User: What surface does this minibinder cover on GldH, the gliding motility lipoprotein from a Bacteroidales bacterium?

Target: MKKIVFALISLLFMVVSCNSNKIIFEEYHKMPNLSWNRFDIQKFDIPVPEGGFEADFYLTVRHIPEIPYKELKFNFTFILPSGEIRTADYELEFKDKEGNSLSDCLGDLCDITMPIRKGLLVSDAGVLKIEIENKYTKLEMPGILELGLIAKASKEDL

Starting binder: SIRERLEELRDRLIKELIRVILEGIRLAAGGDPDAVPPRQTERRIAYIQLLIFKIMIVEYLLN

This is the structural model for those sequences.
């Protein structure tokens, strides 16, 4: 038993060491009162350097395991430094049709991550603004603990 | 008995430990490993360490 546990831990350390490059931006917002009020638009300001960047964007959600809904519907808006605005509606499923969790639940916290946009070119320096609006039908979405926005540099294609 | 409860707890912790390690391997080998935030990987490692600590405590109490 102890030898099997030690071997599994050693294997995990080898896997973790491969995944630390290319993050341009990573920020998490904790929800007050362990709930996401649908009028609490989540805003992120990403500095864009001279020369711009091309990035992949991900939304990550941390929640409690016992939630009374199966999905999060939200609007995601990019406001580029140029003034260009891009917006779309998204749906993140927490449960499958059988009611099984689609989140990565470890103890009393669950995480789930969704790609939002890959390969967004931001040419102008300045601030890239992101706004995330909850489209929940009630005032508060209970059990949402944090929203995280992650931008990773896109891989260059030839 | 207390011993039987401790043995049941140990077995549940070991099953959970195996589940969590296998899920971590699956995510690392998945189609989009870039979609796994570093914070999520760090939390998995910390949770595994906690499970191992709990198993060690239960094993100590059973001896």
């Amino acid at each position: 038993m102890k030898k099997i546990v030690f071997a599994l831990i050693s294997l995990l350390f080898m896997v973790v060491s491969c995944n630390s490059n290319k993050i341009i931006f990573e920020e998490y917002h904790k929800m007050p009162n362990l709930s996401w009020n649908r009028f609490d638009i989540q805003k992120f300001d990403i500095p864009v350097p001279e020369g711009g960047f091309e990035a992949d964007f991900y939304l990550t959600v941390r929640h409690i395991p016992e939630i009374p809904y199966k999905e999060l519907k939200f609007n995601f808006t990019f406001i580029l430094p140029s003034g260009e605005i891009r917006t779309a509606d998204y749906e993140l499923e927490f449960k499958d049709k059988e009611g099984n969790s689609l989140s990565d639940c470890l103890g009393d916290l669950c995480d789930i991550t969704m790609p939002i946009r890959k390969g967004l070119l931001v040419s102008d320096a300045g601030v890239l603004k992101i706004e995330i609006e909850n489209k929940y039908t009630k005032l508060e979405m209970p059990g949402i603990l944090e929203l995280g926005l992650i931008a990773k540099a896109s891989k260059e294609d030839l | 008995s207390i011993r039987e409860r401790l043995e049941e707890l140990r077995d549940r912790l070991i099953k959970e430990l195996i589940r969590v390690i296998l899920e971590g391997i699956r995510l690392a080998a998945g189609g989009d490993p870039d979609a796994v935030p570093p914070r999520q990987t760090e939390r998995r490692i910390a949770y595994i360490q906690l499970l191992i600590f709990k198993i060690m405590i239960v094993e100590y109490l059973l001896n």

Model: Its two helices and connecting loop cover strands bearing mixed charged and hydrophobic side chains, plus a greasy N-terminal helix. All structures and binding changes here come from a prediction model, not from measurement.

User: Take L17I, D32W, P37W and I45M. In the binder's loop, Asp32 pairs with target Lys118 and Pro37 rests on target Thr113 and Ile150; helical Leu17 and Ile45 lack steady contacts. Is this mutant predicted to outperform the incumbent, our best design so far?

Model: No, they perform alike, so the incumbent stays. The pose shifts: Trp37 meets target Ser17, Met45 meets target Leu12, and the Lys118 salt bridge disappears. Gains and losses may cancel.

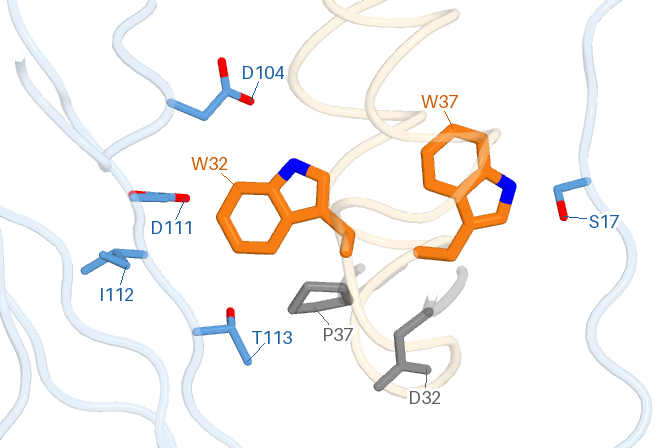
P37W and D32W near target Ser17, Asp104 and Thr113, with the old binder laid onto the new pose (old side chains gray, new orange, target blue). In every panel, a dashed line is a polar contact in that particular model; the description keeps to bonds found in a majority of the models.

User: In the binder's second helix, Arg44 forms a salt bridge with target Asp104 and leans on target Leu106. Is R44I expected to bind worse?

Model: Yes, far worse, and the model cannot place it reliably. Isoleucine is hydrophobic but lacks arginine's reach and charge, so the Asp104 pairing probably matters.

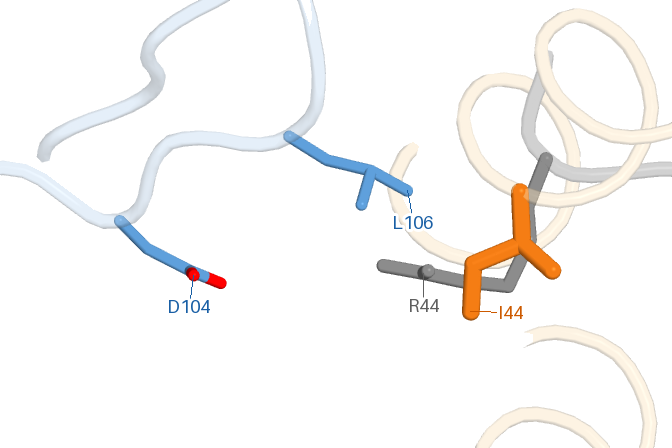
R44I with target Asp104 and Leu106.

User: Consider R19K, I21L, D34L and I48F. Binder Arg19 hydrogen-bonds to target Cys105's backbone, Asp34's backbone bonds to target Lys152, and Ile21 and, faintly, Ile48 touch target Leu12. Is the combination predicted to be neutral?

Model: No, it's detrimental. Lys19 and Leu21 hold no steady contacts, while Leu34 keeps the backbone bond and Phe48 still grazes Leu12. The first helix may lose its grip, but no single mutation can be blamed.

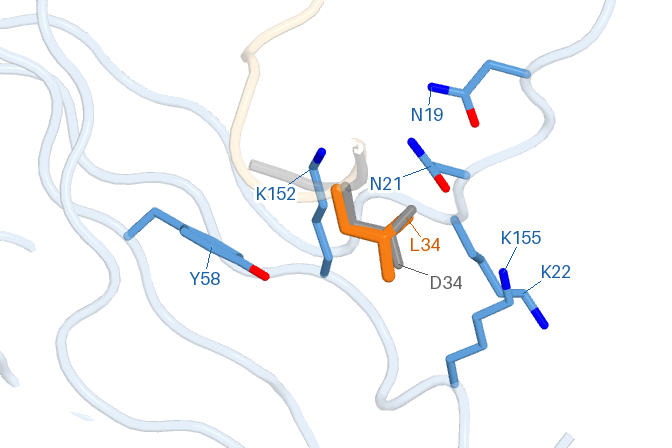
D34L near target Asn21, Tyr58 and Lys152.

User: Arg39, early in the binder's second helix, lies against target Tyr28 and pairs with Glu146, close to the target's positive Arg62. Does R39A favour or disfavour modelled binding?

Model: Disfavours it. Alanine only brushes target Glu26 and Tyr28. Losing the packing and salt bridge apparently outweighs any relief from repulsion.

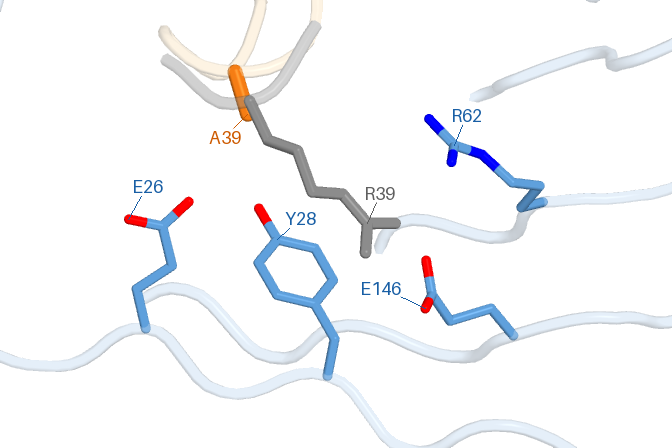
R39A with target Glu26, Tyr28, Arg62 and Glu146.

User: Ala28, in the binder's first helix, has no steady partner. Should A28L outperform the incumbent?

Model: No, they are predicted to perform alike. Leucine finds no lasting contact either, so its bulk seems to add nothing.

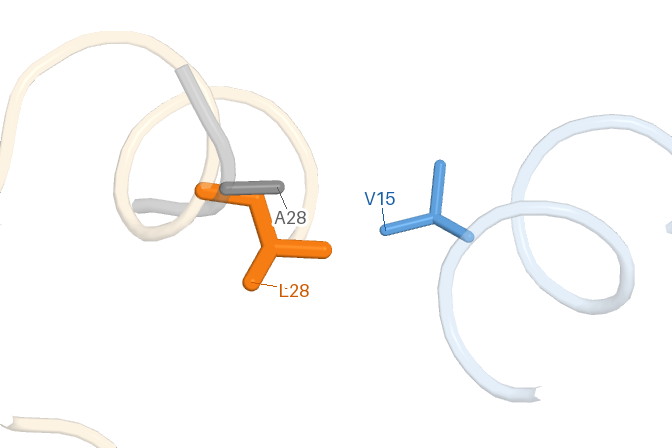
A28L near target Val15.

User: Leu22, on that helix, also lacks a partner. Is L22I predicted to be worse?

Model: No, it is equivalent. Ile22 stays off the target, and a hydrogen bond appearing between binder Asp34 and target Asn21 brings no evident benefit.

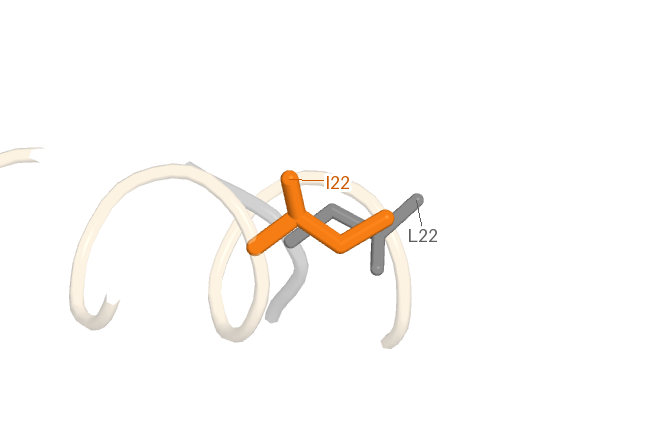
L22I, with no target residue close enough to draw.

User: What about I21L, I25Y, P37Y and R39E? Binder Ile21 touches target Leu12, Ile25 is free, Pro37 covers target Thr113 and Ile150, and Arg39 engages target Tyr28 and Glu146. Is this neutral in the model?

Model: No, it's severely detrimental, leaving no dependable pose. Glu39 could repel Glu146, and tyrosine could crowd the proline's site, though their effects cannot be separated.

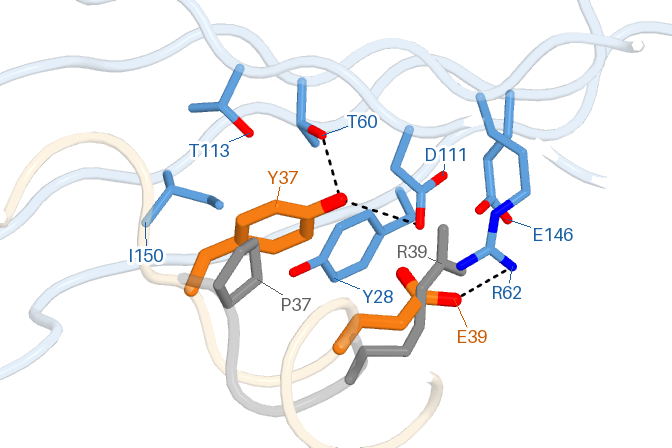
P37Y and R39E with target Tyr28, Thr113, Glu146 and Ile150.

User: Binder Arg43, in the second helix, pairs with target Asp111 near Arg62. It bonds to the target backbone at Asp104, Leu106 and Leu109, and presses against both leucines. Does R43Y favour or disfavour predicted binding?

Model: Neither, it seems. Tyrosine keeps the leucine packing and the Leu106 backbone bond. That may be enough, or escaping Arg62's repulsion may offset the lost polar contacts. The incumbent keeps arginine.

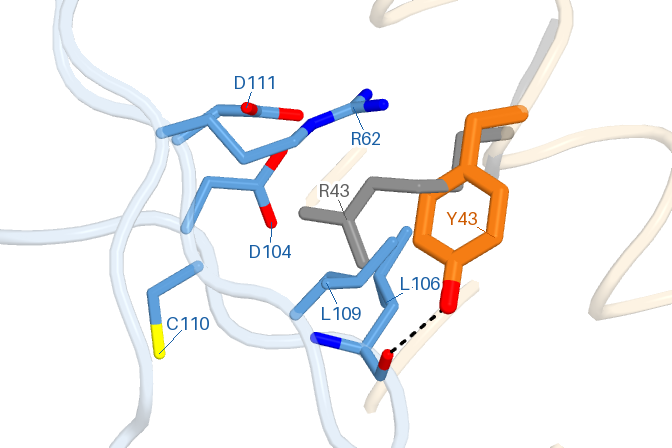
R43Y with target Arg62, Leu106, Leu109 and Asp111.

User: Binder Asp34 holds target Lys152 through its backbone. Is D34L alone expected to outperform the incumbent?

Model: No, they perform alike. Leucine retains that bond, which needs no particular side chain, and settles against target Asn19 and Asn21. This suggests the earlier loss with D34L involved its companion mutations.

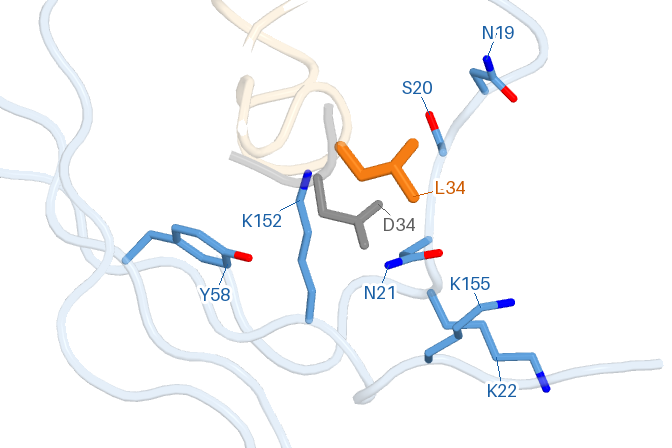
D34L with target Asn19, Asn21 and Lys152.

User: Ala35, in the binder's loop, sits on target Tyr58. Is A35M predicted to be worse?

Model: No, it is better, and becomes the incumbent. Methionine keeps Tyr58 and extends to target Thr113, Met114 and Pro115, while binder Asp34 also moves against Tyr58 and Lys152. The long, flexible side chain probably fills a largely nonpolar patch beyond alanine's reach.

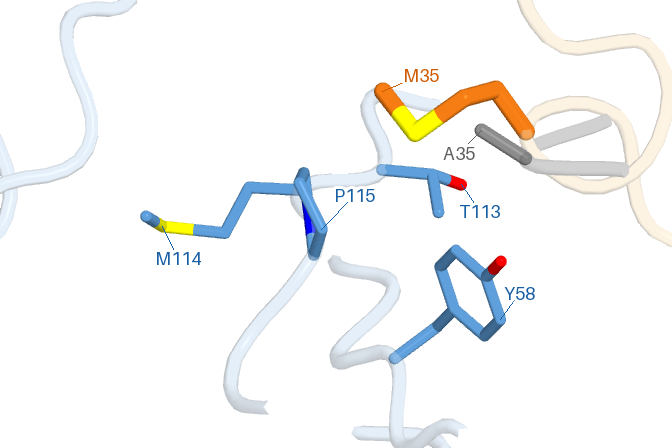
A35M with target Tyr58, Thr113, Met114 and Pro115.

User: Gly31, in the same loop, makes no steady contact. Is G31P computed to be neutral?

Model: No, it's beneficial, and joins A35M in the incumbent. Contacts don't explain this: Pro31 makes none, and binder Asp34 gives up its recent packing, along with its closeness to the target's like-charged Asp56. Proline may stiffen the loop helpfully.

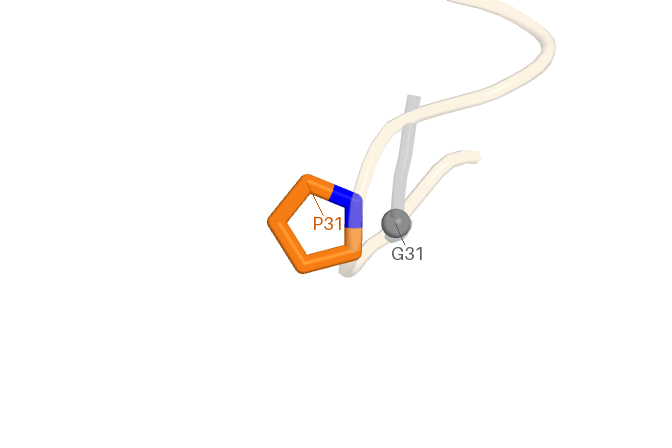
G31P, with no target residue within drawing range.

User: Now V20I, I25V, D34F and M35V. Binder Val20 touches target Leu106, Ile25 is free, Asp34 bonds to target Asn21 and Lys152, and Met35 fills the Tyr58 patch. Do these favour or disfavour modelled binding?

Model: They strongly disfavour it. Ile20 keeps Leu106, but Phe34 loses the hydrogen bonds and takes over Tyr58 and Pro115, leaving Val35 against Lys152. Losing methionine's fit is a plausible cause, though not isolated.

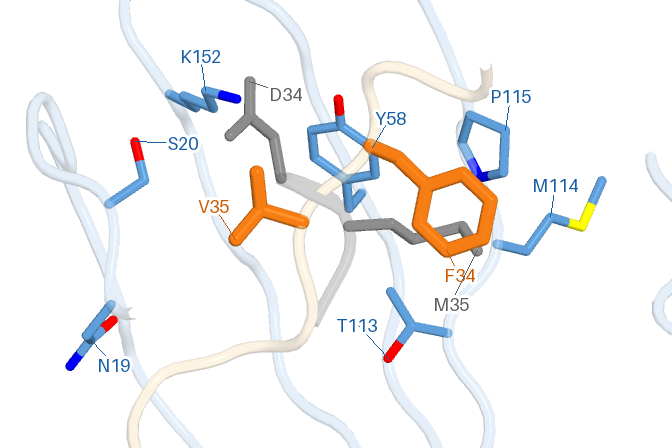
D34F and M35V with target Tyr58, Pro115 and Lys152.

User: Take L17V, V20I, R39Q and E59S. Binder Leu17 grazes target Leu8, Val20 meets Leu106, Arg39 engages Tyr28 and Glu146, and Glu59 touches the target's Met1. Is this mutant predicted to outperform the incumbent?

Model: No, it underperforms by a wide margin. Gln39 keeps Tyr28 but trades the salt bridge for a hydrogen bond. Binder Arg19 also releases target Cys105, and Arg43 stops packing against target Leu106. Losing the charge at 39 fits the R39A result, but V20I, shared with the previous mutant, is also suspect.

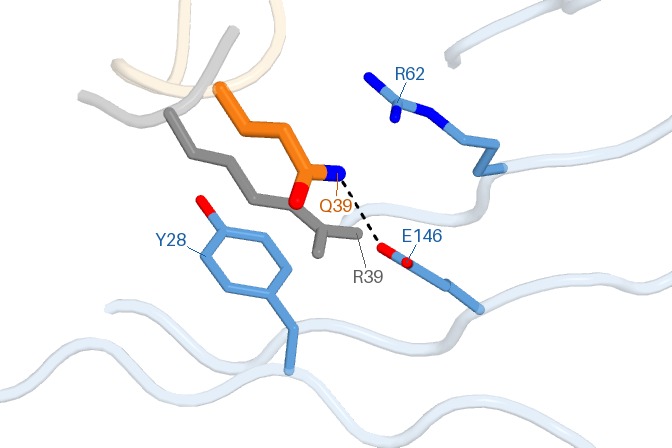
R39Q with target Tyr28, Arg62 and Glu146.

User: How about P33V, R44H, Y47P and E59L? Binder Pro33 is free, Arg44 holds target Asp104 and Leu106, Tyr47 covers Leu106 and Gly107, and Glu59 touches the target's Met1. Is the prediction worse?

Model: Yes, much worse, with no trustworthy pose. Histidine is shorter than arginine and mostly uncharged, and proline tends to break helices. Either could undo the hold around Leu106.

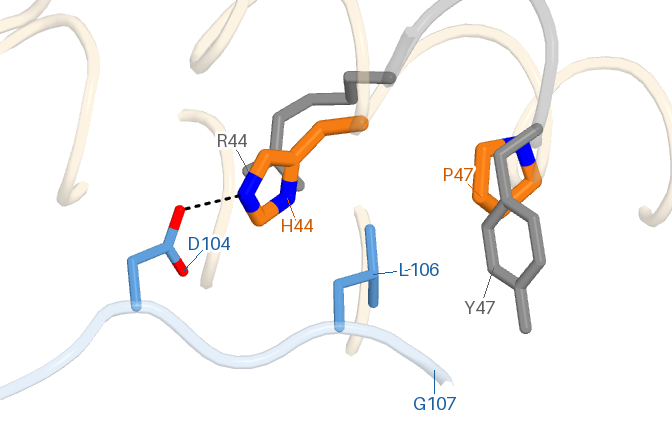
R44H and Y47P with target Asp104, Leu106 and Gly107.

User: Binder Ile21 now only skims target Leu8. Is I21T expected to be neutral?

Model: Yes, neutral, so the incumbent stands. Thr21 has no steady contact. Binder Arg43 also loses its salt bridge to target Asp111, which again looks dispensable.

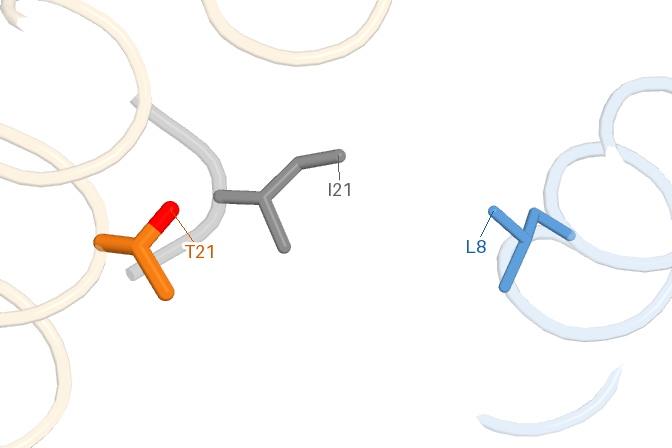
I21T near target Leu8.

User: Combine I21T with E23Q, P33A and D34E. Binder Ile21 skims target Leu8, Glu23 sits near the target's like-charged Asp104, Pro33 is free, and Asp34 bonds to target Asn21 and Lys152. Does this favour or disfavour predicted binding?

Model: Favours it, making this the incumbent. Gln23 removes a negative charge beside Asp104. The longer Glu34 keeps the Lys152 backbone bond and takes over the salt bridge to target Lys118 from binder Asp32. Better charge matching is a reasonable inference. I21T was neutral alone, but the credit cannot be divided further.

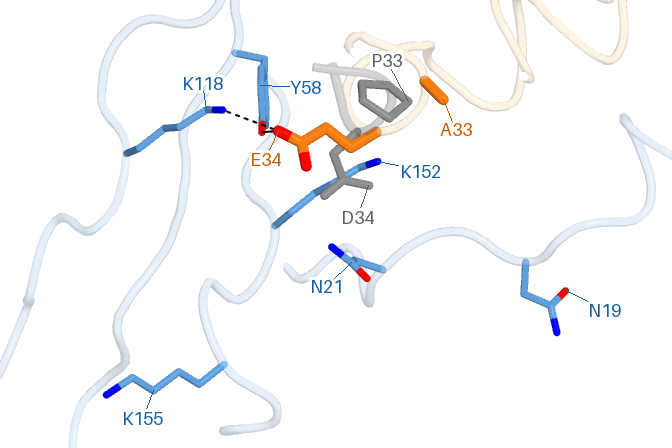
D34E and P33A near target Asn21, Lys118 and Lys152.

User: Which design comes out best?

Model: That one, carrying I21T, E23Q, G31P, P33A, D34E and A35M. It is predicted to bind far better than the start, with a confidently modelled interface.

Final binder: SIRERLEELRDRLIKELIRVTLQGIRLAAGPDAEMVPPRQTERRIAYIQLLIFKIMIVEYLLN

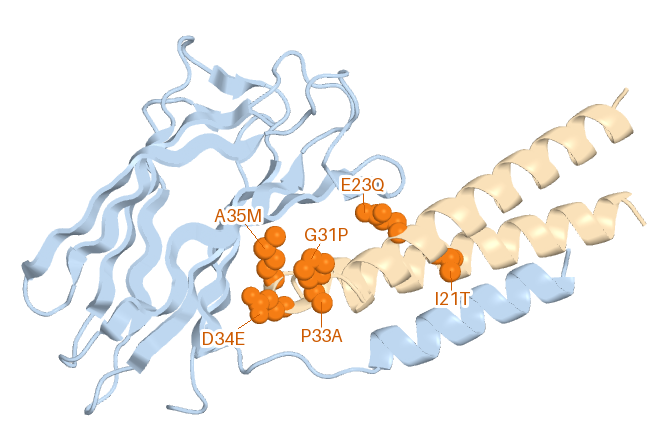
The final complex, target pale blue and binder pale orange, with side chains that differ from the start as orange spheres.

User: So what does this target want from a binder?

Model: The predictions favour arginine at binder position 44 for target Asp104 and Leu106, and at 39 for target Tyr28 and Glu146. They also favour a long hydrophobic side chain at 35, reaching from target Tyr58 to Pro115, and proline at loop position 31. Position 43 accepts arginine or tyrosine against target Leu106 and Leu109.

With less certainty, they support a neutral residue at 23 and glutamate at 34 for target Lys118. Binder Arg19, Val20, Pro37 and Tyr47 keep their places at the interface, though none is tested alone. Extra bulk at 28 or reshaping at 22 offers no predicted gain. The changes to avoid are removing the positive charge at 39 or 44 and, probably, shortening Met35 or putting proline inside the second helix.